The starting design is an antibody Fv modelled against bacterial thioredoxin.

Starting design: VH: QVQLVQSGAEVKKPGASVKVSCKASGYTSTFSTTHWVRQAPGQGLEWMGRIVPENGIAKYAPRLQDRVTMTRDTSTSTVYMELSSLRSEDTAVYYCARVDYYEALEEYYWGQGTTVTVSS VL: DVVMTQSPLSLPVTLGQPASISCKSSQSFDEDYILSLINWFQQRPGQSPRRLIYEASKRDSGVPDRFSGSGSGTDFTLKISRVEAEDVGVYYCMQDILGVFTFGQGTRLEIK

Target: MAVIEVTDKTFEQEMKEGLVLVDFWAPWCGPCRMQGPILDDLAGELEGSLTVAKLNVDENPEVAGRFGIMSIPTMMVFKDGEAVKTMVGVHRKDQLTDILNPYL

The predicted pose of the binder on its target:
């Protein structure tokens, strides 16, 4: 499944069940450009086990504020609606896989 | 490698508006923000807001949001800041500051400043 | 609202001596963000500001190694190991949260 877009309105429903990796990003963010392809690849490889989502922080200030997002890219892992991990800055695929494995 | 050139000094009366331009030249990134920062005589730097030139979306400092508008013209690589309902307290040097976001780093560029004088 | 408080506001220094400028944020930062938020700028008389330090401690391109930044929690420091005549100006800490800037009041460095 491709990376899904989530918003202030859809966030709670999309995090409700399963393992979700959320990418907090913005169009102006150059390093987010590096992170995107990595997440596209990961979403394909872990289809069925992981949902990968992205949230534009310029357009969705409520969720970004709720989770204290202060710089981007920042990623968060949710398991069954609860935040379990926060990763600030660009992460390689092997770093993300290592972080995600305990929850798979 | 990027240069920012701002429009010239302005003298305005209270109640008028001023529109300051900031033109970028050189090798620029499409991943960028342009900020406006002003400095009243003898005072510190005050952030006014920023615009994303690529899509035109802006955020403004809450204290100024009723009076400030930022726009851009992508064909000329120019960003504009317009401040309305001018008061004597708006007398300041107005700077544009551009941040280009590359993979590993951010680059900051500053315009030369535009002096706006509001006097009766 | 986040406030960045600098100390001292006026800093007379003898040439060749060290200088230290403090900056405190009114907002506590998550440890994961602390280094990415804080910048230091120099404004020489009559000139536009210039970034010196980013990510709390990294020198920008072309900045002499006598400038250094450090900090943790809410407390950040800019140090100049040996002040030179060209260092006269006003120094600002600045917090960048998702493209929203908050500047400190500035510290005026002068040669006494």
């Amino acid at each position: 499944m491709a990376v899904i877009e989530v918003t202030d309105k859809t966030f709670e429903q999309e995090m409700k069940e399963g393992l979700v990796l959320v990418d907090f990003w913005a169009p102006w963010c150059g390093p987010c450009r590096m992170q995107g392809p990595i997440l596209d690849d990961l979403a394909g490889e872990l289809e069925g086990s992981l949902t990968v989502a992205k949230l534009n922080v310029d357009e969705n200030p409520e969720v970004a504020g709720r989770f204290g997002i202060m710089s981007i890219p920042t990623m968060m892992v949710f398991k069954d609606g609860e935040a379990v991990k926060t990763m600030v800055g660009v992460h390689r695929k092997d770093q993300l896989t290592d972080i995600l494995n305990p929850y798979l | 490698q990027v240069q920012l050139v701002q429009s010239g000094a302005e003298v305005k009366k209270p109640g008028a508006s001023v529109k300051v331009s900031c033109k970028a030249s050189g090798y620029t990134s499409t991943f960028s923000t342009t900020h406006w920062v002003r400095q009243a005589p003898g005072q510190g730097l005050e952030w006014m807001g920023r615009i994303v030139p690529e899509n035109g979306i802006a955020k403004y400092a809450p204290r100024l949001q009723d009076r400030v508008t930022m726009t851009r013209d992508t064909s000329t690589s120019t960003v504009y800041m317009e401040l309305s309902s001018l008061r004597s307290e708006d007398t300041a040097v107005y700077y544009c500051a551009r941040v280009d976001y590359y993979e590993a780093l951010e680059e900051y560029y500053w315009g030369q400043g535009t002096t706006v004088t509001v006097s009766s | 609202d986040v406030v960045m408080t600098q100390s001292p506001l006026s800093l007379p220094v003898t040439l060749g001596q060290p200088a230290s400028i403090s900056c405190k944020s009114s907002q506590s930062f998550d440890e994961d963000y602390i280094l990415s938020l804080i910048n230091w700028f120099q404004q020489r008389p009559g000139q536009s500001p210039r970034r010196l330090i980013y990510e709390a401690s990294k020198r920008d391109s072309g900045v002499p190694d006598r400038f250094s930044g450090s900090g943790s929690g809410t407390d950040f420091t800019l140090k100049i190991s040996r002040v030179e005549a060209e260092d006269v100006g006003v120094y600002y800490c600045m917090q960048d949260i998702l493209g929203v800037f908050t500047f400190g009041q500035g510290t005026r460095l002068e040669i006494k």

Numbering runs sequentially along each chain. Heavy-chain Phe31, Thr33, Val52 and Tyr101 gather around target Trp28, while heavy-chain Arg50 and Lys59 form salt bridges with target Asp58. Light-chain Phe29, Tyr33, Leu37, Ile97 and Leu98 surround target Met70, which lies in a loop.

Nothing here is measured in a lab: the structures and every effect on binding are computed.

## Trial 1

Is binding better after heavy-chain Tyr102→Thr and light-chain Gly99→Ser, or not?

Prediction: Better, and both edits carry forward. In CDR-L3, serine adds a small side chain against target Trp28, which glycine only grazes. In CDR-H3, position 102 stays marginal to target Pro31, but neighbouring Tyr101 gains a backbone hydrogen bond with target Gly30. Either edit could be responsible.

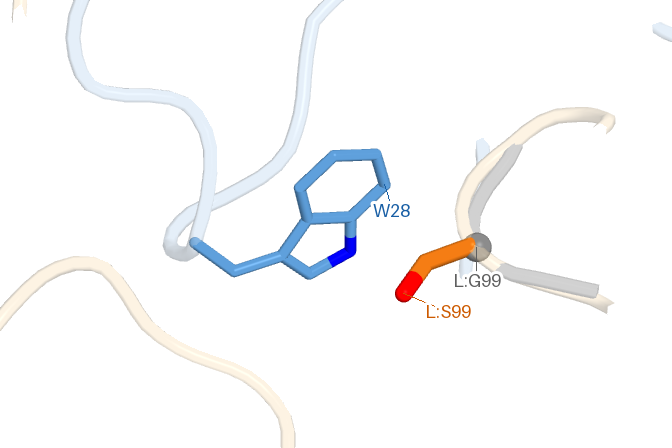
Light-chain Gly99→Ser beside target Trp28, with the old residue gray, the new orange and the target blue. In every panel, a dashed line is a polar contact in that particular model; only those that persist from model to model count as bonds in the text.

## Trial 2

Is the heavy-chain Ile57→Lys variant a stronger binder than the running best, or a weaker one?

Prediction: Stronger, so the edit stays. Isoleucine in CDR-H2 hardly reaches target Glu59, whereas lysine lies against it and forms a salt bridge. Matching that negative charge probably explains the gain.

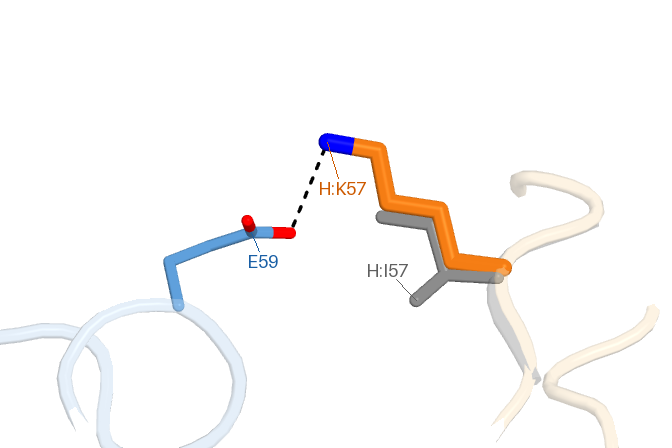
Heavy-chain Ile57→Lys beside target Glu59.

## Trial 3

Are light-chain Ser36→Lys and Val100→Leu together a gain or a loss?

Prediction: A gain, and both are kept. In CDR-L1, serine merely brushes target Ser71, while the longer lysine reaches target Val88. Neither residue at position 100 holds a steady target contact. Elsewhere, heavy-chain Lys59 gains a hydrogen bond to target Asp58's backbone, and light-chain Gln27 meets target Met70. The credit cannot be divided.

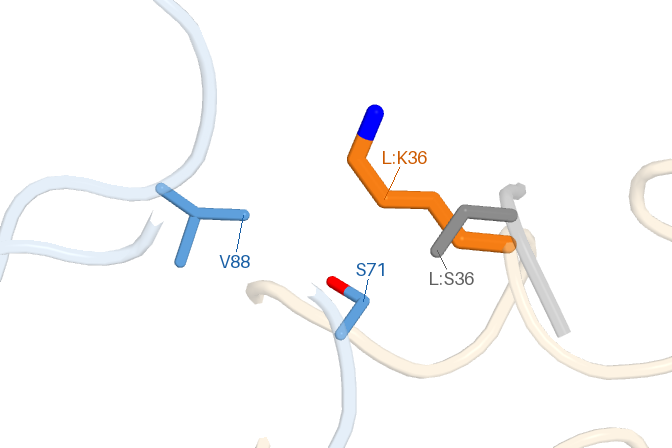
Light-chain Ser36→Lys with target Ser71 and Val88.

## Trial 4

Good or bad for binding: light-chain Leu98→Ser?

Prediction: Very bad. This CDR-L3 leucine nestles among target Val57, Ile69, Met70, Ser71 and Ile72, sharing a backbone hydrogen bond with Met70. Small, polar serine probably cannot fill this largely hydrophobic patch, though the variant cannot be placed reliably, leaving its contacts unknown.

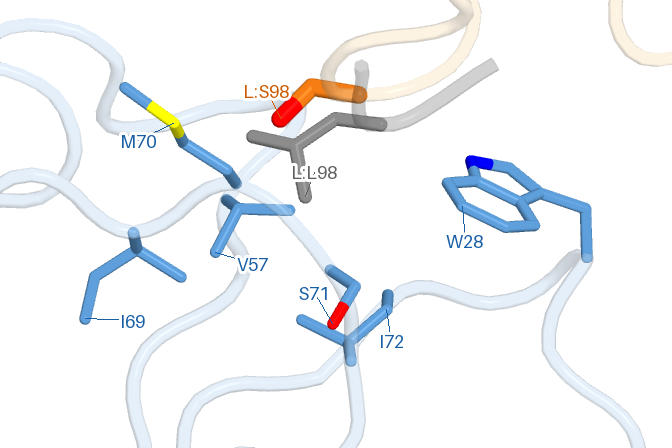
Light-chain Leu98→Ser, overlaid on the earlier pose, with target Val57, Met70 and Ile72.

## Trial 5

What happens to binding with heavy-chain Arg50→Tyr and light-chain Tyr33→Asn?

Prediction: It decreases sharply. Heavy-chain position 50 trades its salt bridge with target Asp58 for a hydrogen bond. The short asparagine loses light-chain Tyr33's packing against target Ile69, Met70, Ser71 and Val88, and its hydrogen bond to target Thr74. Light-chain Asp32 also loses contact with target Val88. Both edits plausibly hurt.

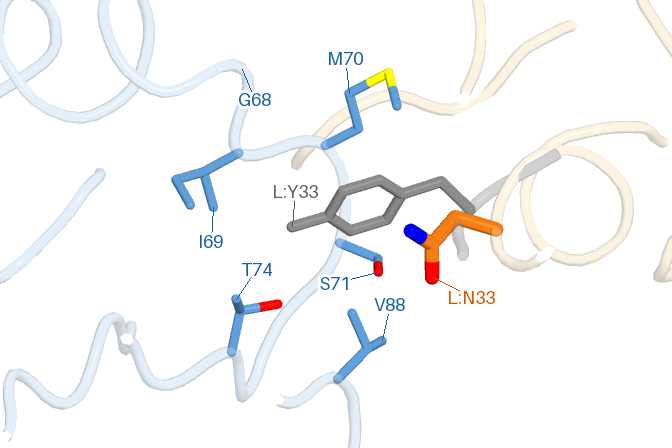
Light-chain Tyr33→Asn with target Met70, Thr74 and Val88.

## Trial 6

Is binding better after light-chain Leu98→Val, or not?

Prediction: No, it is worse. Valine keeps the backbone bond and touches target Trp28, but loses target Val57 and Ile69. It is hydrophobic but apparently too short.

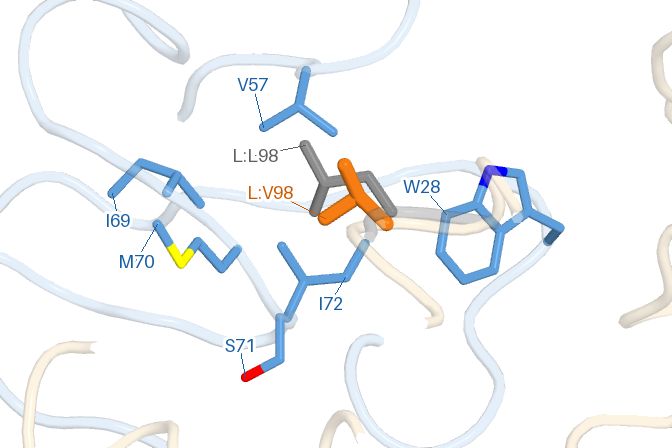
Light-chain Leu98→Val with target Trp28, Val57 and Ile69.

## Trial 7

Does light-chain Leu98→Tyr make a stronger binder or a weaker one?

Prediction: A much weaker one. Tyrosine keeps leucine's packing partners, adds target Trp28 and hydrogen-bonds to target Ile69's backbone. However, the backbone bond with target Met70 disappears, suggesting that the bulky ring fits poorly.

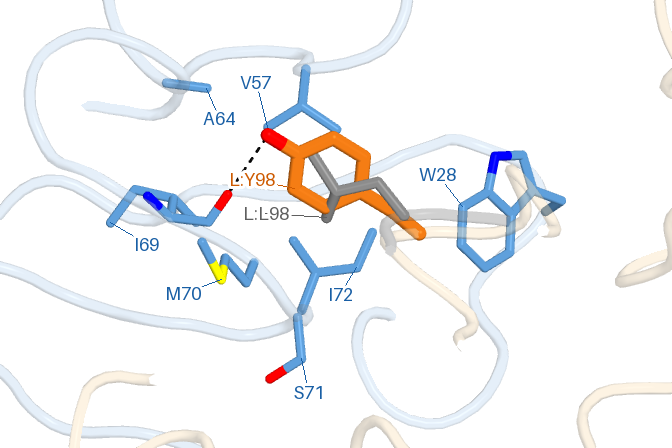
Light-chain Leu98→Tyr with target Trp28, Ile69 and Met70.

## Trial 8

Are heavy-chain Glu54→Met and Thr102→Met a gain or a loss?

Prediction: A loss. Before and after, these positions only skim target Pro27 and Pro31, respectively. Light-chain Asp32 leaves target Val88, but the local contacts do not explain the result.

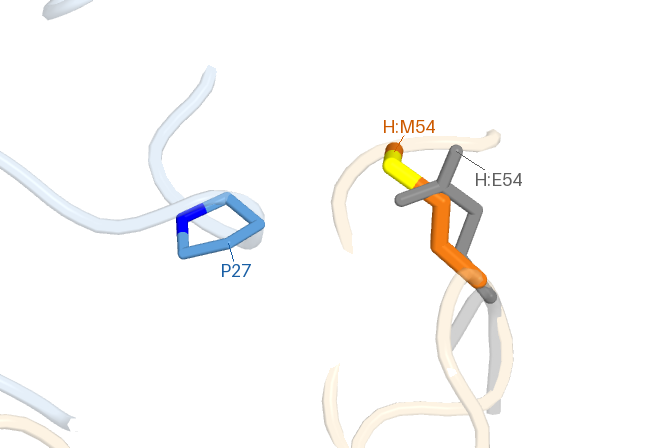
Heavy-chain Glu54→Met near target Pro27.

## Trial 9

Good or bad for binding: heavy-chain Glu103→Gln?

Prediction: Neither, so the running best stands. Glutamate in CDR-H3 rests against target Met34 in a helix, while neutral glutamine just grazes target Pro31. Neither the charge nor that packing seems essential.

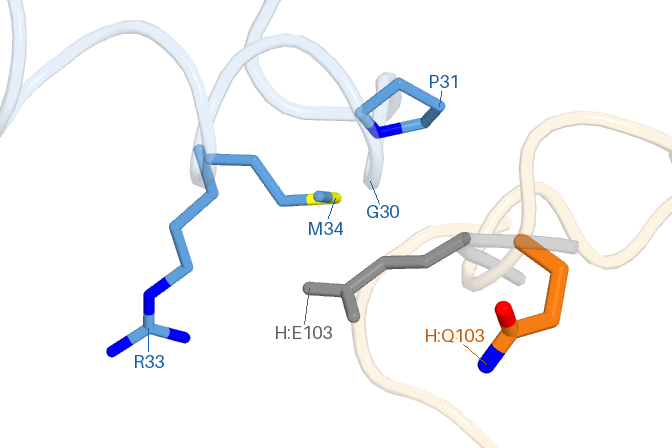
Heavy-chain Glu103→Gln with target Pro31 and Met34.

## Trial 10

What happens to binding with heavy-chain Asn55→Glu and light-chain Ile97→Tyr?

Prediction: It decreases. Glutamate makes fuller contact with target Pro27, and tyrosine keeps target Met70 while hydrogen-bonding to target Ile69's backbone. Losses elsewhere may outweigh this: heavy-chain Glu103 leaves target Met34, and light-chain Gln27 and Asp32 leave target Met70 and Val88.

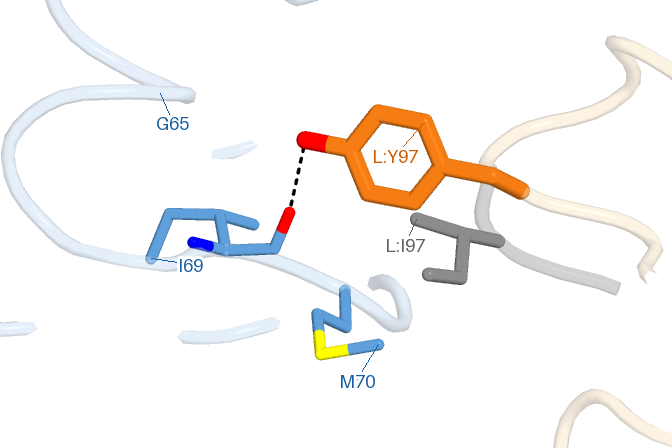
Light-chain Ile97→Tyr with target Ile69 and Met70.

## Trial 11

Is binding better after light-chain Leu98→Arg, or not?

Prediction: No, it is far worse. Arginine keeps the backbone bond and adds a hydrogen bond to target Ile69's backbone, but loses target Ser71 and Ile72. Light-chain Asp32 also leaves target Val88. Placing a charge among hydrophobic residues is probably costly.

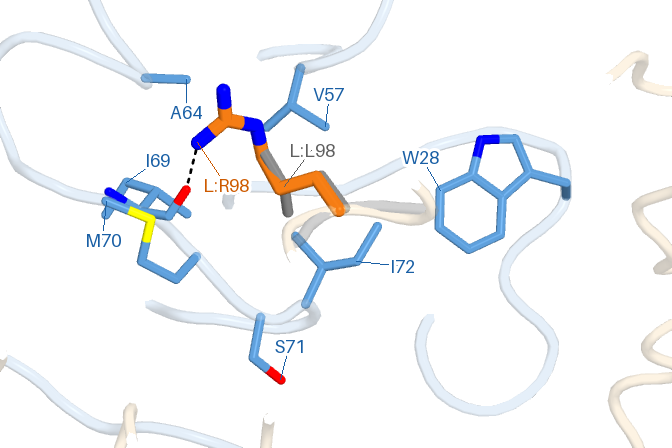
Light-chain Leu98→Arg with target Ile69, Met70 and Ile72.

## Trial 12

Does heavy-chain Glu103→Val with light-chain Leu98→Arg make a stronger binder or a weaker one?

Prediction: A much weaker one. Valine preserves the contact with target Met34, while arginine again loses target Ser71 and Ile72. Since arginine alone causes a large predicted drop, it is the likely cause.

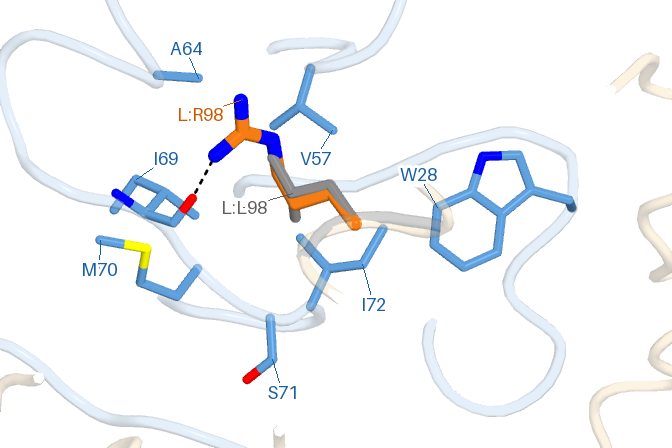
Light-chain Leu98→Arg with target Val57, Ser71 and Ile72.

## Trial 13

Is light-chain Leu98→Phe a gain or a loss?

Prediction: A loss. Phenylalanine adds target Trp28 and Ala64 to leucine's partners but loses the backbone bond with target Met70, and light-chain Asp32 leaves target Val88. Shape seems to matter more than extra contact.

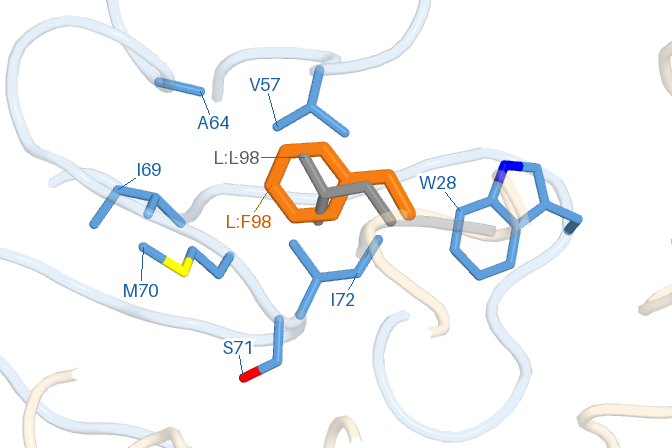
Light-chain Leu98→Phe with target Trp28, Ala64 and Met70.

## Trial 14

Good or bad for binding: light-chain Ser28→Lys?

Prediction: Neither, and the edit is not kept. Both residues at this CDR-L1 position only brush target Met70, so the added charge apparently finds no partner.

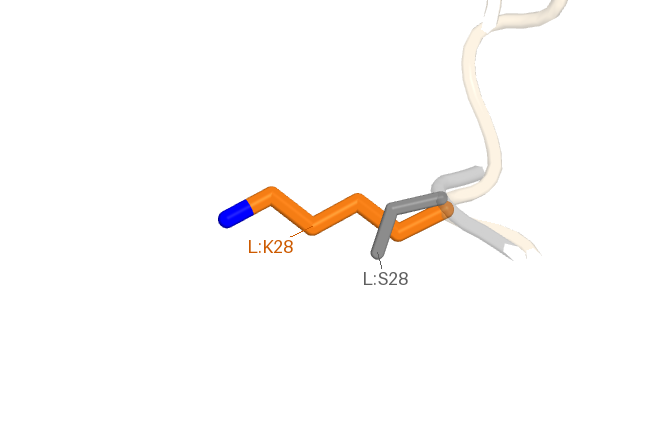
Light-chain Ser28→Lys, with no target residue close enough to draw.

## Trial 15

What happens to binding with light-chain Ile97→Thr and Ser99→Thr?

Prediction: It falls steeply. Position 97 nearly loses target Met70, and position 99 no longer holds target Trp28. The antibody shifts, moving heavy-chain Phe31 from target Trp28, Cys29 and Gly30 to Met34. Reduced hydrophobic surface at 97 or added branching at 99 could be responsible.

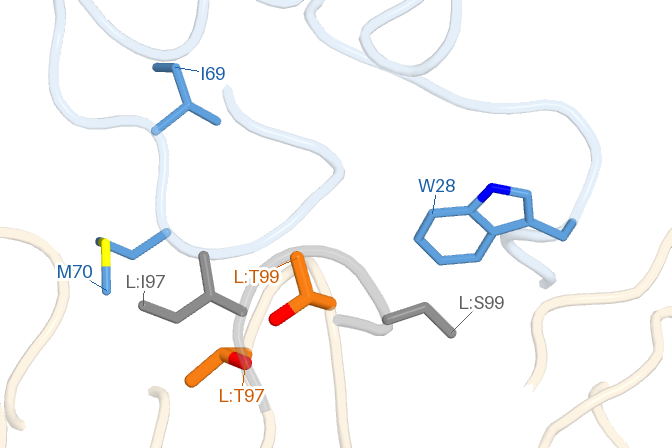
Light-chain Ile97→Thr and Ser99→Thr with target Trp28, Ile69 and Met70.

## Trial 16

Is binding better after light-chain Leu98→Trp, or not?

Prediction: No, it is far worse. Tryptophan reaches target Pro61 and Ala64 but gives up Ser71 and Ile72. It hydrogen-bonds to the target backbone at Ile69 and Met70, yet the backbone-to-backbone pairing is gone. It is probably too large for leucine's place.

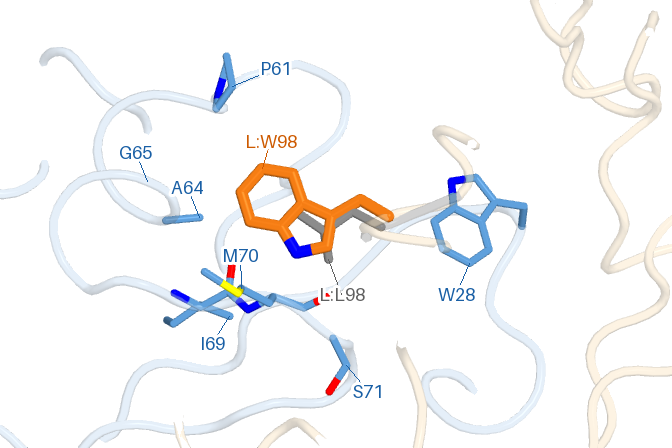
Light-chain Leu98→Trp with target Pro61, Ala64 and Met70.

## Trial 17

Does heavy-chain Arg50→Lys with light-chain Ser99→Tyr make a stronger binder or a weaker one?

Prediction: A much weaker one. Lysine lies against target Trp28 instead of bridging to Asp58. Tyrosine extends beyond target Trp28 to Cys29, Pro31 and Ile72, hydrogen-bonding to Ile72's backbone. The antibody shifts, again displacing heavy-chain Phe31. The lost salt bridge, the added bulk or both may be to blame.

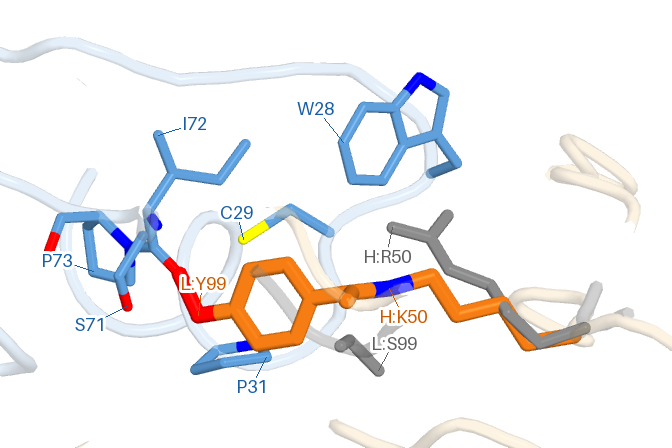
Light-chain Ser99→Tyr and heavy-chain Arg50→Lys near target Trp28, Pro31 and Ile72, with the old binder overlaid on the new pose.

## Trial 18

Are heavy-chain Asn55→Ala and light-chain Tyr33→Lys a gain or a loss?

Prediction: A loss. Alanine, like asparagine, scarcely meets target Pro27. Lysine replaces tyrosine's broad packing and bond to target Thr74 with a hydrogen bond to target Gly68's backbone, and light-chain Asp32 and Lys36 leave target Val88. Losing the ring is the likelier cause, though it is not tested alone.

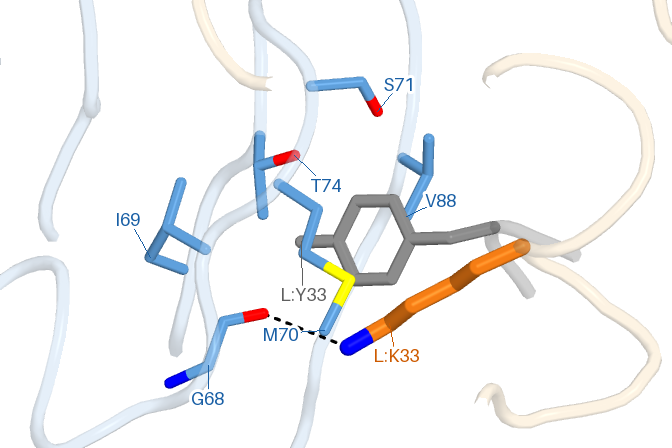
Light-chain Tyr33→Lys with target Gly68, Thr74 and Val88.

## What this target wants

The best design comes from trial 3: VH: QVQLVQSGAEVKKPGASVKVSCKASGYTSTFSTTHWVRQAPGQGLEWMGRIVPENGKAKYAPRLQDRVTMTRDTSTSTVYMELSSLRSEDTAVYYCARVDYTEALEEYYWGQGTTVTVSS VL: DVVMTQSPLSLPVTLGQPASISCKSSQSFDEDYILKLINWFQQRPGQSPRRLIYEASKRDSGVPDRFSGSGSGTDFTLKISRVEAEDVGVYYCMQDILSLFTFGQGTRLEIK

It carries heavy-chain Ile57→Lys and Tyr102→Thr with light-chain Ser36→Lys, Gly99→Ser and Val100→Leu, and is predicted to bind far better than the start.

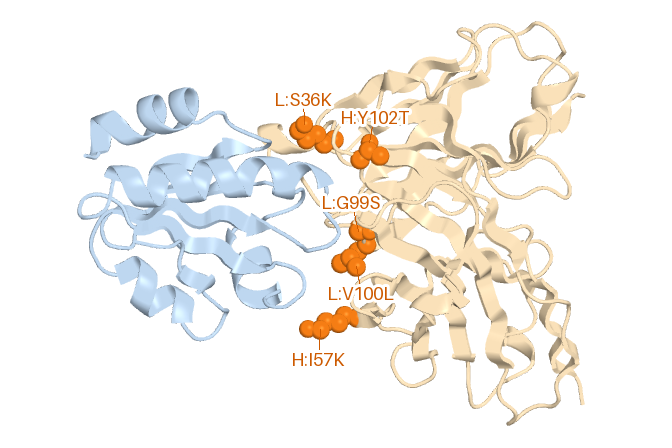
The final complex, with the target pale blue, the binder pale orange and changed side chains as orange spheres.

Around target Met70, the predictions favor leucine at light-chain 98, combining hydrophobic fit with a backbone hydrogen bond. Valine and phenylalanine cost less than the other replacements, but all lose. Paired edits also support light-chain Tyr33, Lys36 and Ile97, less certainly.

Around target Trp28, the favored pose has aromatic heavy-chain Phe31 and Tyr101 and a small serine at light-chain 99. Opposite target Asp58 and Glu59, the predictions favor positive heavy-chain Arg50, Lys57 and Lys59, with Lys57 alone tested separately. Heavy-chain 103 and light-chain 28 appear more tolerant.

The predictions argue against shrinking, enlarging or charging light-chain Leu98, removing light-chain Tyr33's ring, and adding contacts at the expense of the existing pose.